# Sequence changes in a nanobody against an anti-sigma factor antagonist

## The starting design and its site

The target was an anti-sigma factor antagonist from Bacillota, a class of protein that binds anti-sigma factors and so helps free sigma factors for transcription. No nanobody described here was made or assayed; the structures and the binding effects alike are computed.

Target sequence: MGKMEETGIFEIREDCLLVHMPEEVDHHTTKSIRRLADHYLLDNRVQQIVFDFADTMFMDSSGIGLLSGRNARIACFGGRTIVINANPRIRKLLQIAGLQDQVCIMDEI

Starting nanobody: QVQLQESGGGLVQPGGSLRLSCAASGSISSKALLGWYRQPPGKQREWVATINSDGSTNYADSVKGRFAISRDNAKNTVYLQMNDLKPEDTAVYYCNAYWNYRNSWGQGTQVTVSS

Residues were numbered sequentially along each chain. The modelled site combined the target's strand residues, among them Leu18, Gln48, Val50, Asp52, Arg80 and Ile82, with a loop running from Val103 to Ile109. It therefore offered an apolar patch (Val50, Ile82, Cys104, Met106) bordered by charge: Asp15, Asp52, Asp107 and Glu108 on one hand, Arg80 on the other.

All three binder loops took part. In CDR1, Leu33 packed on Ile82, Cys104 and Met106, while Lys31 formed a salt bridge with Glu108. In CDR2, Asn52 hydrogen-bonded to the backbone of Ile105 and Ser53 to Asp107, with Asp54 close to that same acidic residue. In CDR3, Tyr98, Trp99 and Tyr101 supplied aromatic surface. Framework residues Tyr37, Trp47 and Trp105 added contacts at the edge. Each variant below was built on the incumbent, the best design at that point.

## Changes tried in turn

### Tyr98Phe

Tyr98, in CDR3, lay against target residues Val50, Ile82 and Met106. The change to phenylalanine removed only its hydroxyl. It was computed to be favorable, and Phe98 was carried forward. The ring kept the same three contacts. The hydroxyl had no polar partner in the model, so its removal probably suited this apolar patch.

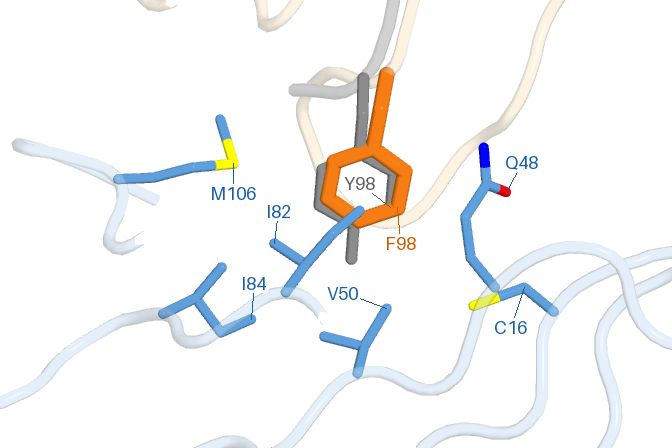
Close-up of Tyr98Phe with target residues Cys16, Gln48, Val50, Ile82, Ile84 and Met106; the old side chain is gray, the new one orange and the target's residues blue. Here and below, any dashes link polar atoms that lie close in one sampled model; a bond that most other predictions lack is treated as absent in the text.

### Ala32Pro

Ala32, in CDR1, had no steady contact with the target, and proline replaced it. No appreciable change in binding was predicted, so the incumbent stayed. Pro32 made no steady contact either. Elsewhere, the binder's Asn103 gained a hydrogen bond to Asp15 while Asn96 lost one to Gln48. A position facing away from the target would be expected to matter little.

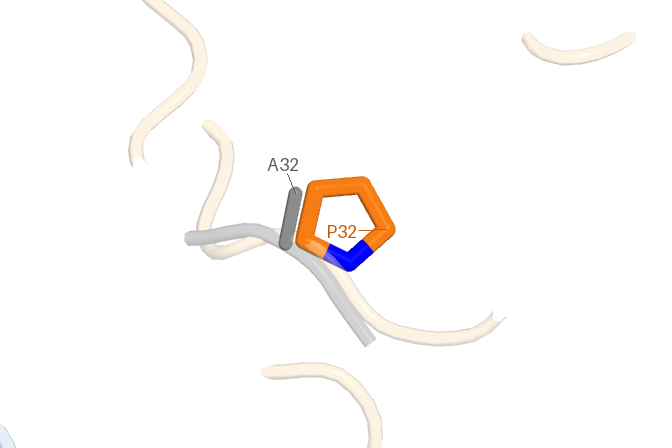
Close-up of Ala32Pro, with no target residue close enough to be drawn.

### Leu33Tyr with Asn58Arg

Two changes were made together. Leu33 packed on Ile82, Cys104 and Met106 of the target; Asn58, in CDR2, made only light contact with Arg80, Gln100 and Asp101. The pair brought a large predicted loss and was dropped. The model gave no trustworthy placement for the variant, so its new contacts cannot be read. A bulkier, more polar side chain at 33 and a positive charge near Arg80 are both plausible causes, but this variant does not separate them.

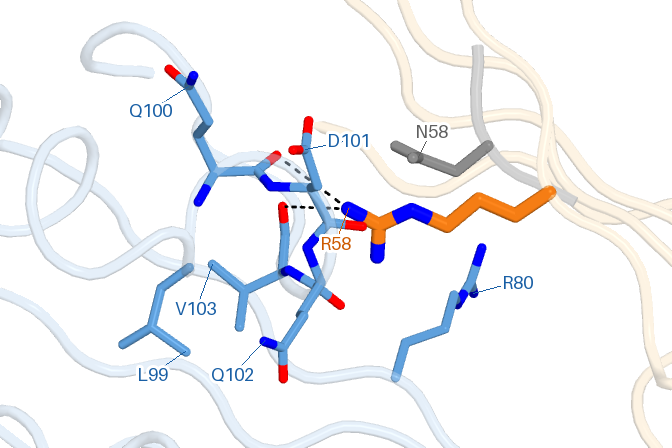
Close-up of Asn58Arg with target residues Arg80, Leu99, Gln100, Asp101, Gln102 and Val103.

### Thr50Val with Asn52Gly

Both changes fell in CDR2. Thr50 touched the target's Arg80 only lightly, whereas Asn52 hydrogen-bonded to the backbone of Ile105. The variant was expected to be a weaker binder, and the incumbent was kept. Val50 packed on Cys104, but Gly52 had no steady contact. New polar contacts appeared elsewhere, including a salt bridge between the binder's Arg102 and Glu14, without making up the deficit. Losing the Asn52 side chain may explain the result, though the two changes were not tested apart here.

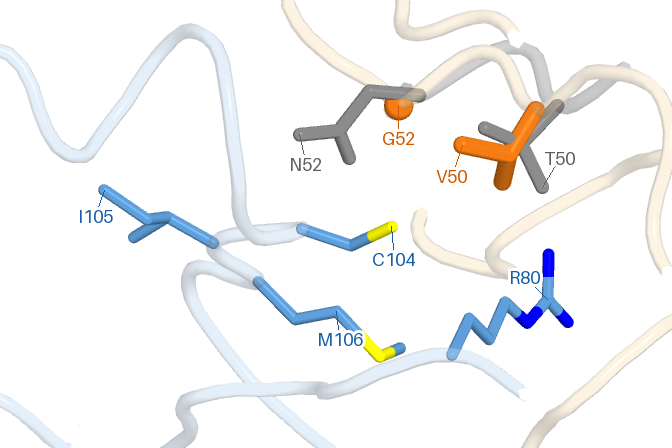
Close-up of Thr50Val and Asn52Gly with target residues Arg80, Cys104, Ile105 and Met106.

### Ser53Asn

Ser53, in CDR2, hydrogen-bonded to the target's Asp107. Asparagine kept the position polar but made it larger. The modelled interaction became neither clearly stronger nor clearly weaker, and Ser53 was retained. Asn53 only grazed Asp107, without the hydrogen bond. That single bond at the rim apparently contributed little to the prediction.

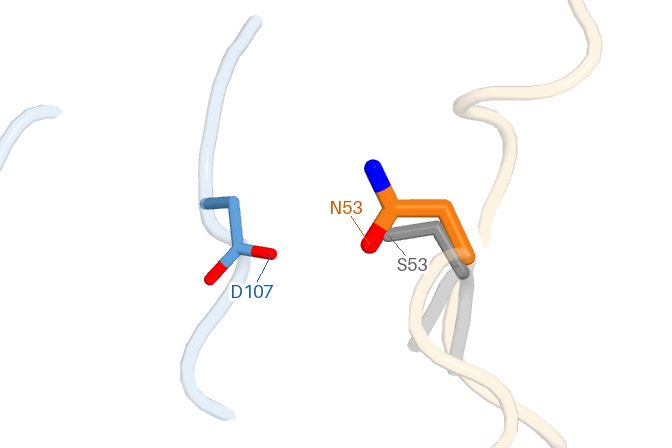
Close-up of Ser53Asn with target residue Asp107.

### Ile28Val

Ile28, near the start of CDR1, had no steady contact with the target. Valine shortened it slightly. The predicted effect was negligible, and the incumbent stood. Val28 did not reach the target either, which fits a small apolar exchange away from the interface.

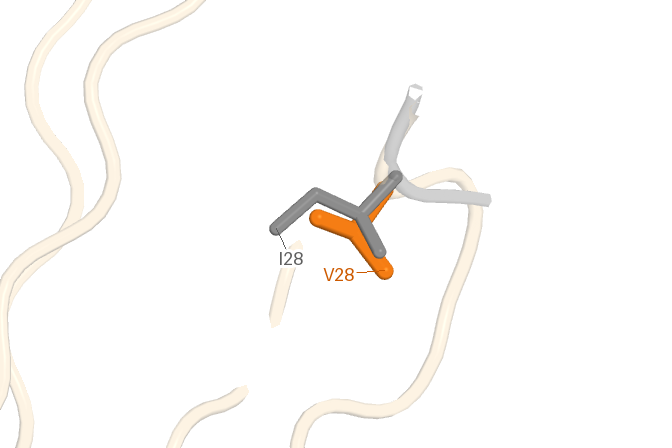
Close-up of Ile28Val, with no target residue close enough to be drawn.

### Leu33Lys

Here Leu33 was changed alone, from its packing on the target's Ile82, Cys104 and Met106 to a lysine. A large predicted loss followed, and leucine was kept. No reliable placement was obtained, so no new contacts can be described. A positive charge is likely to be poorly suited to surroundings that had accepted an apolar side chain.

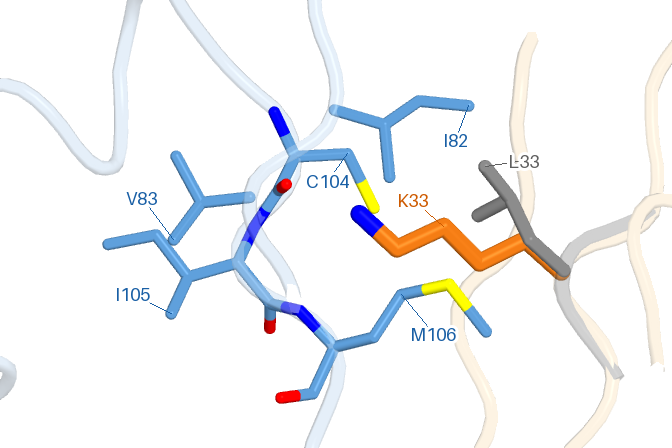
Close-up of Leu33Lys, laid onto the earlier design's pose, with target residues Ile82, Val83, Cys104, Ile105 and Met106.

### Asn100Tyr

Asn100, in CDR3, brushed against the target's Ile109. Tyrosine offered a large aromatic ring in its place. Predicted binding was about level with the incumbent, which was not replaced. Tyr100 did pack on Ile109, and the binder's Asn103 gained hydrogen bonds to Glu14. The contacts do not show why these additions brought no benefit.

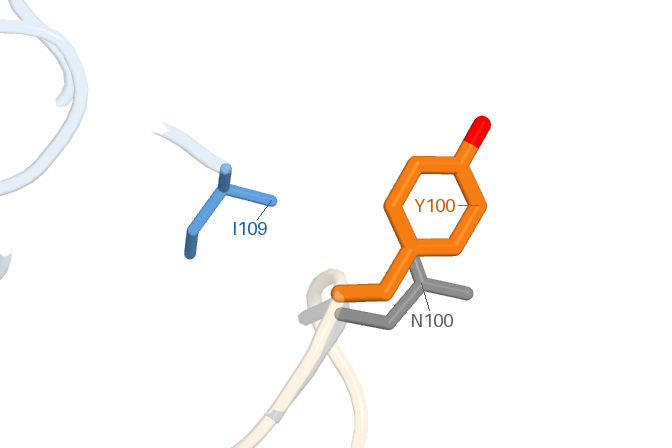
Close-up of Asn100Tyr with target residue Ile109.

### Ser56Asn

Ser56, in CDR2, had no steady contact with the target, and asparagine replaced it. This variant was expected to be a stronger binder, and Asn56 joined Phe98 in the incumbent. Yet Asn56 itself touched nothing steadily. Around it, the binder's Arg45 formed a salt bridge with Asp15 and Asn58 packed on Cys104, while hydrogen bonds from Asn96 to Gln48 and from Trp105 to Asp15 were lost. These mixed shifts do not clearly explain the gain.

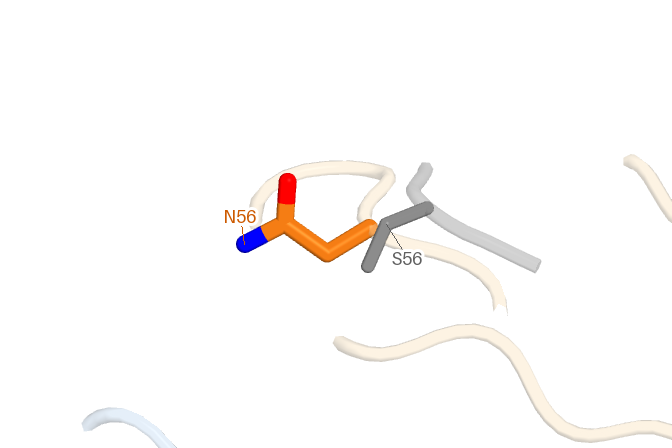
Close-up of Ser56Asn, with no target residue close enough to be drawn.

### Trp99Arg

Trp99, in CDR3, packed on the target's Met106, Glu108 and Ile109. Arginine exchanged that broad aromatic surface for a flexible positive charge. The change was computed to be unfavorable, and tryptophan stayed. Arg99 only skimmed Glu108 and formed no salt bridge with it. The lost packing on Met106 and Ile109 is the likely cost.

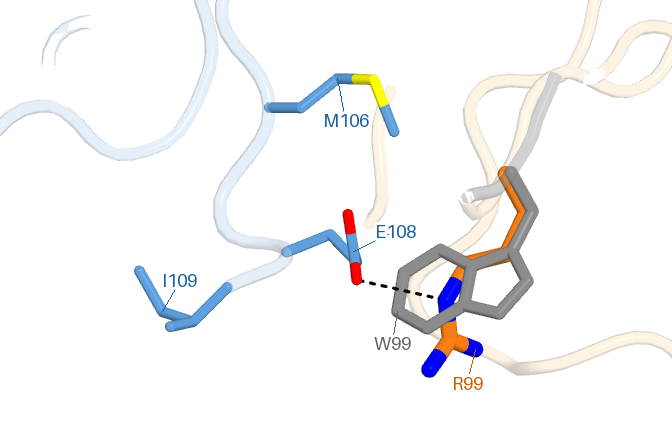
Close-up of Trp99Arg with target residues Met106, Glu108 and Ile109.

### Asp54Arg with Tyr101Arg

Asp54, in CDR2, sat near the target's Asp107, a pairing of like charges. Tyr101, in CDR3, packed on Arg13, Leu18 and Ile84 and hydrogen-bonded to Asp52. Changing both to arginine left predicted binding essentially where it was, and neither change was adopted. Arg54 formed a salt bridge with Asp107, and Arg101 formed one with Asp52 while still packing on Ile84. The new charge pairs may have offset the lost aromatic packing, but the separate contributions are unknown.

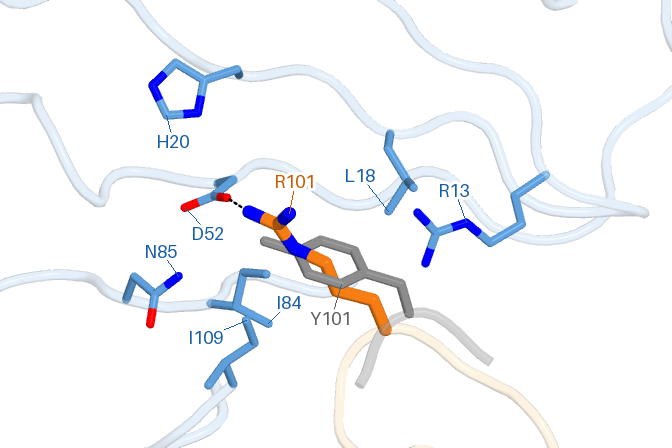
Close-up of Tyr101Arg with target residues Arg13, Leu18, His20, Asp52, Ile84, Asn85 and Ile109.

### Asn52Ser

This variant tested Asn52 alone. Its side chain hydrogen-bonded to the backbone of the target's Ile105, and serine was a shorter polar substitute. The modelled interaction got weaker, so asparagine was kept. Ser52 barely reached Ile105 and lost the bond, despite new contacts from the binder's Trp105 to Asp15 and Gln47. Serine was probably too short to replace asparagine here.

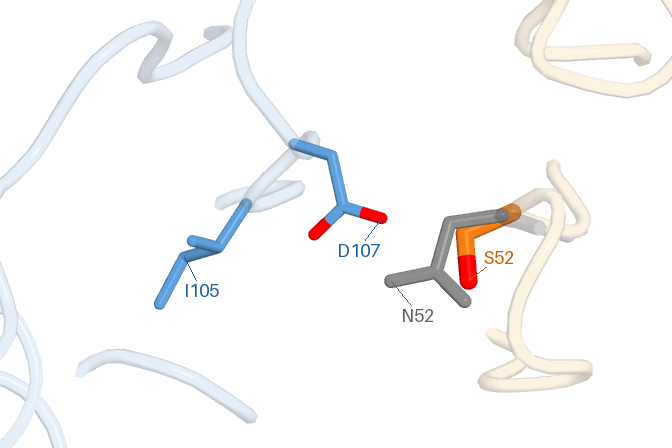
Close-up of Asn52Ser with target residues Ile105 and Asp107.

### Asn103Ser

Asn103, in CDR3, hydrogen-bonded to the target's Asp15 and Gln48. Serine was smaller but still polar. No meaningful difference was predicted, and the incumbent remained. Ser103 kept the bond to Gln48, while the binder's Trp105 took up one to Asp15. A small polar side chain seemed sufficient.

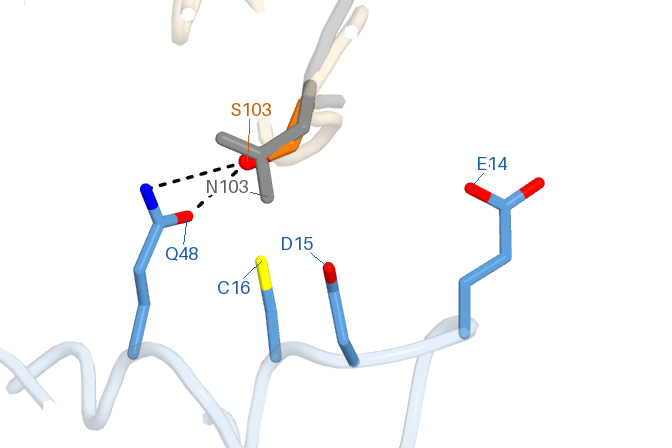
Close-up of Asn103Ser with target residues Glu14, Asp15, Cys16 and Gln48.

### Asn103Tyr

The same asparagine, with the same bonds to Asp15 and Gln48, was next changed to tyrosine. This produced a large predicted loss, and Asn103 was retained. The variant had no dependable placement, so its contacts cannot be listed. Since serine had been tolerated, the bulk of the tyrosine ring is the likelier problem.

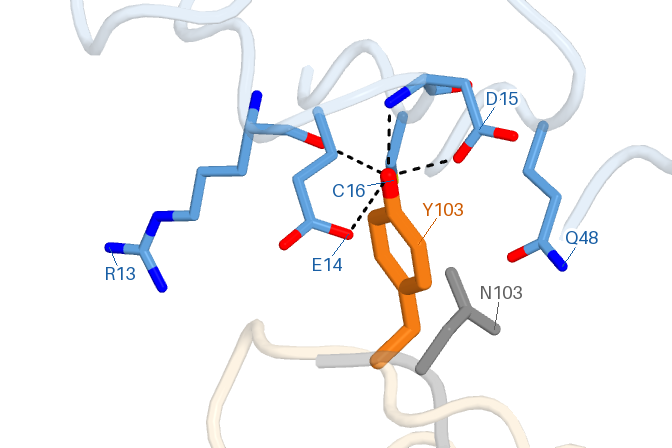
Close-up of Asn103Tyr with target residues Arg13, Glu14, Asp15, Cys16 and Gln48.

### Asp54Lys

Asp54 still lay near the like-charged Asp107 of the target. Lysine reversed its charge. Predicted binding hardly moved, and the incumbent was unchanged. Lys54 packed on Asp107, but no salt bridge was seen. Swapping the charge at this rim position was evidently not enough for a gain.

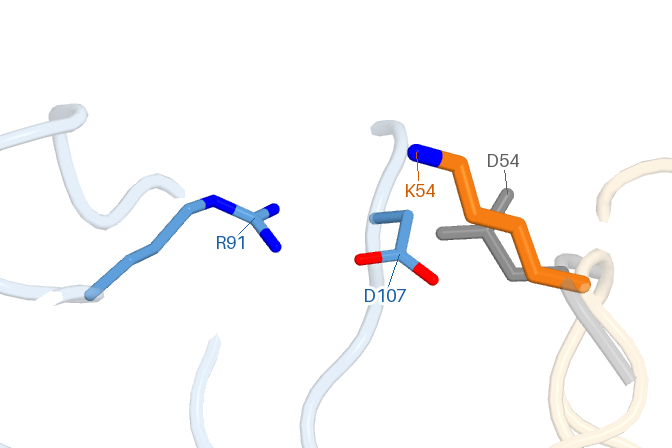
Close-up of Asp54Lys with target residues Arg91 and Asp107.

### Phe98Met

Phe98, carried since the first change, packed on the target's Val50, Ile82 and Met106. Methionine kept the position apolar but removed the ring. The variant was expected to be a far weaker binder, and phenylalanine stayed. Met98 shifted to Cys16, Gln48, Ile82 and Ile109, and the binder's Trp99 lost its packing on Met106. An aromatic ring appears to fill this patch better than a flexible chain.

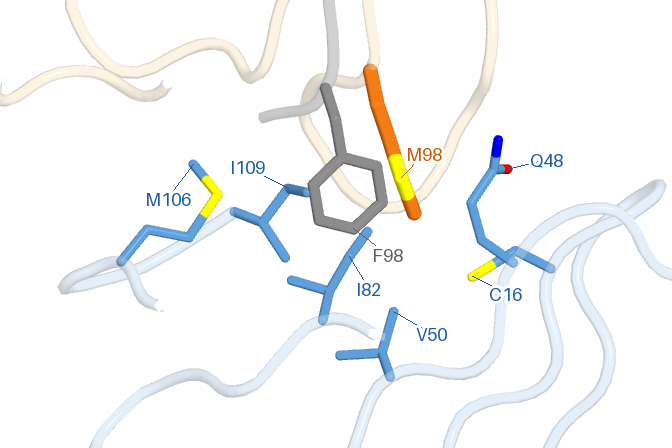
Close-up of Phe98Met with target residues Cys16, Gln48, Val50, Ile82, Met106 and Ile109.

### Asp54Gly with Asn96Asp

Asp54 remained close to the target's Asp107, and Asn96, in CDR3, only lightly touched Gln48. The first change removed a negative charge from CDR2; the second introduced one in CDR3. Together they gave a predicted gain, and both were adopted. Gly54 hydrogen-bonded to Asp107 through its backbone, and Asp96 formed a salt bridge with Arg80. Asn52 also gained a bond to Asp107. Because earlier charge reversals at 54 had brought no gain, the new salt bridge is an attractive explanation, but the pair was never separated.

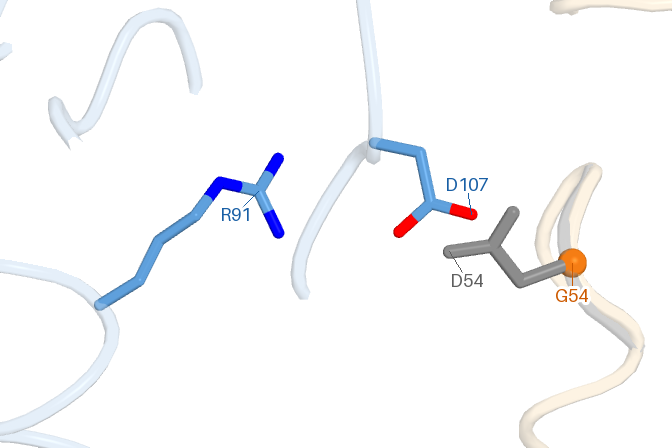
Close-up of Asp54Gly with target residues Arg91 and Asp107.

## The final design

The last incumbent was the best design overall. It carried Tyr98Phe, Ser56Asn, Asp54Gly and Asn96Asp, and was predicted to be a far stronger binder than the starting design.

Final nanobody: QVQLQESGGGLVQPGGSLRLSCAASGSISSKALLGWYRQPPGKQREWVATINSGGNTNYADSVKGRFAISRDNAKNTVYLQMNDLKPEDTAVYYCDAFWNYRNSWGQGTQVTVSS

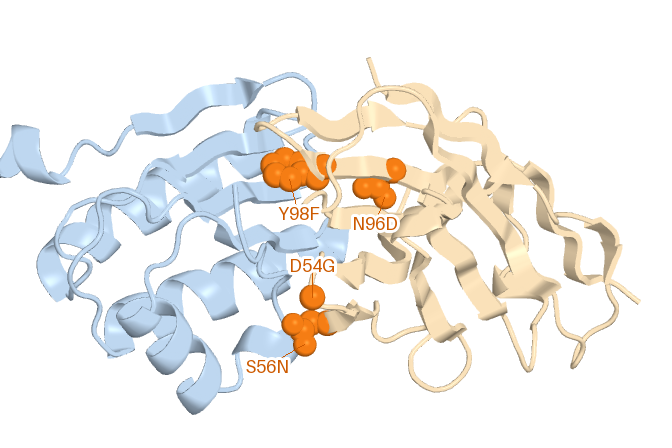
The whole final complex, with the target pale blue, the binder pale orange and the side chains that differ from the start shown as orange spheres.

## What this target wants from a binder

The predictions favored an apolar core facing the target's Val50, Ile82 and Met106. Position 98 called for an aromatic side chain, with phenylalanine preferred over tyrosine and methionine strongly disfavored. Position 33 was best left as leucine: lysine was heavily penalized, and tyrosine failed in company with Asn58Arg. Tryptophan at 99 was favored over arginine, whose charge did not replace the lost packing.

Around this core, specific polar contacts mattered unevenly. Asparagine at 52 was favored for its reach to the backbone of Ile105. Position 103 accepted asparagine or serine but not bulky tyrosine. Ser53 could lose its bond to Asp107 at little predicted cost.

Charge was best matched to the target's own. Aspartate at 96 facing Arg80, with glycine at 54 beside Asp107, was favored as a pair, though neither share is known. Asparagine at 56 also helped, for reasons the contacts leave open. The main things to avoid were a charge in the apolar core, excess bulk at 103 and shortening of Asn52.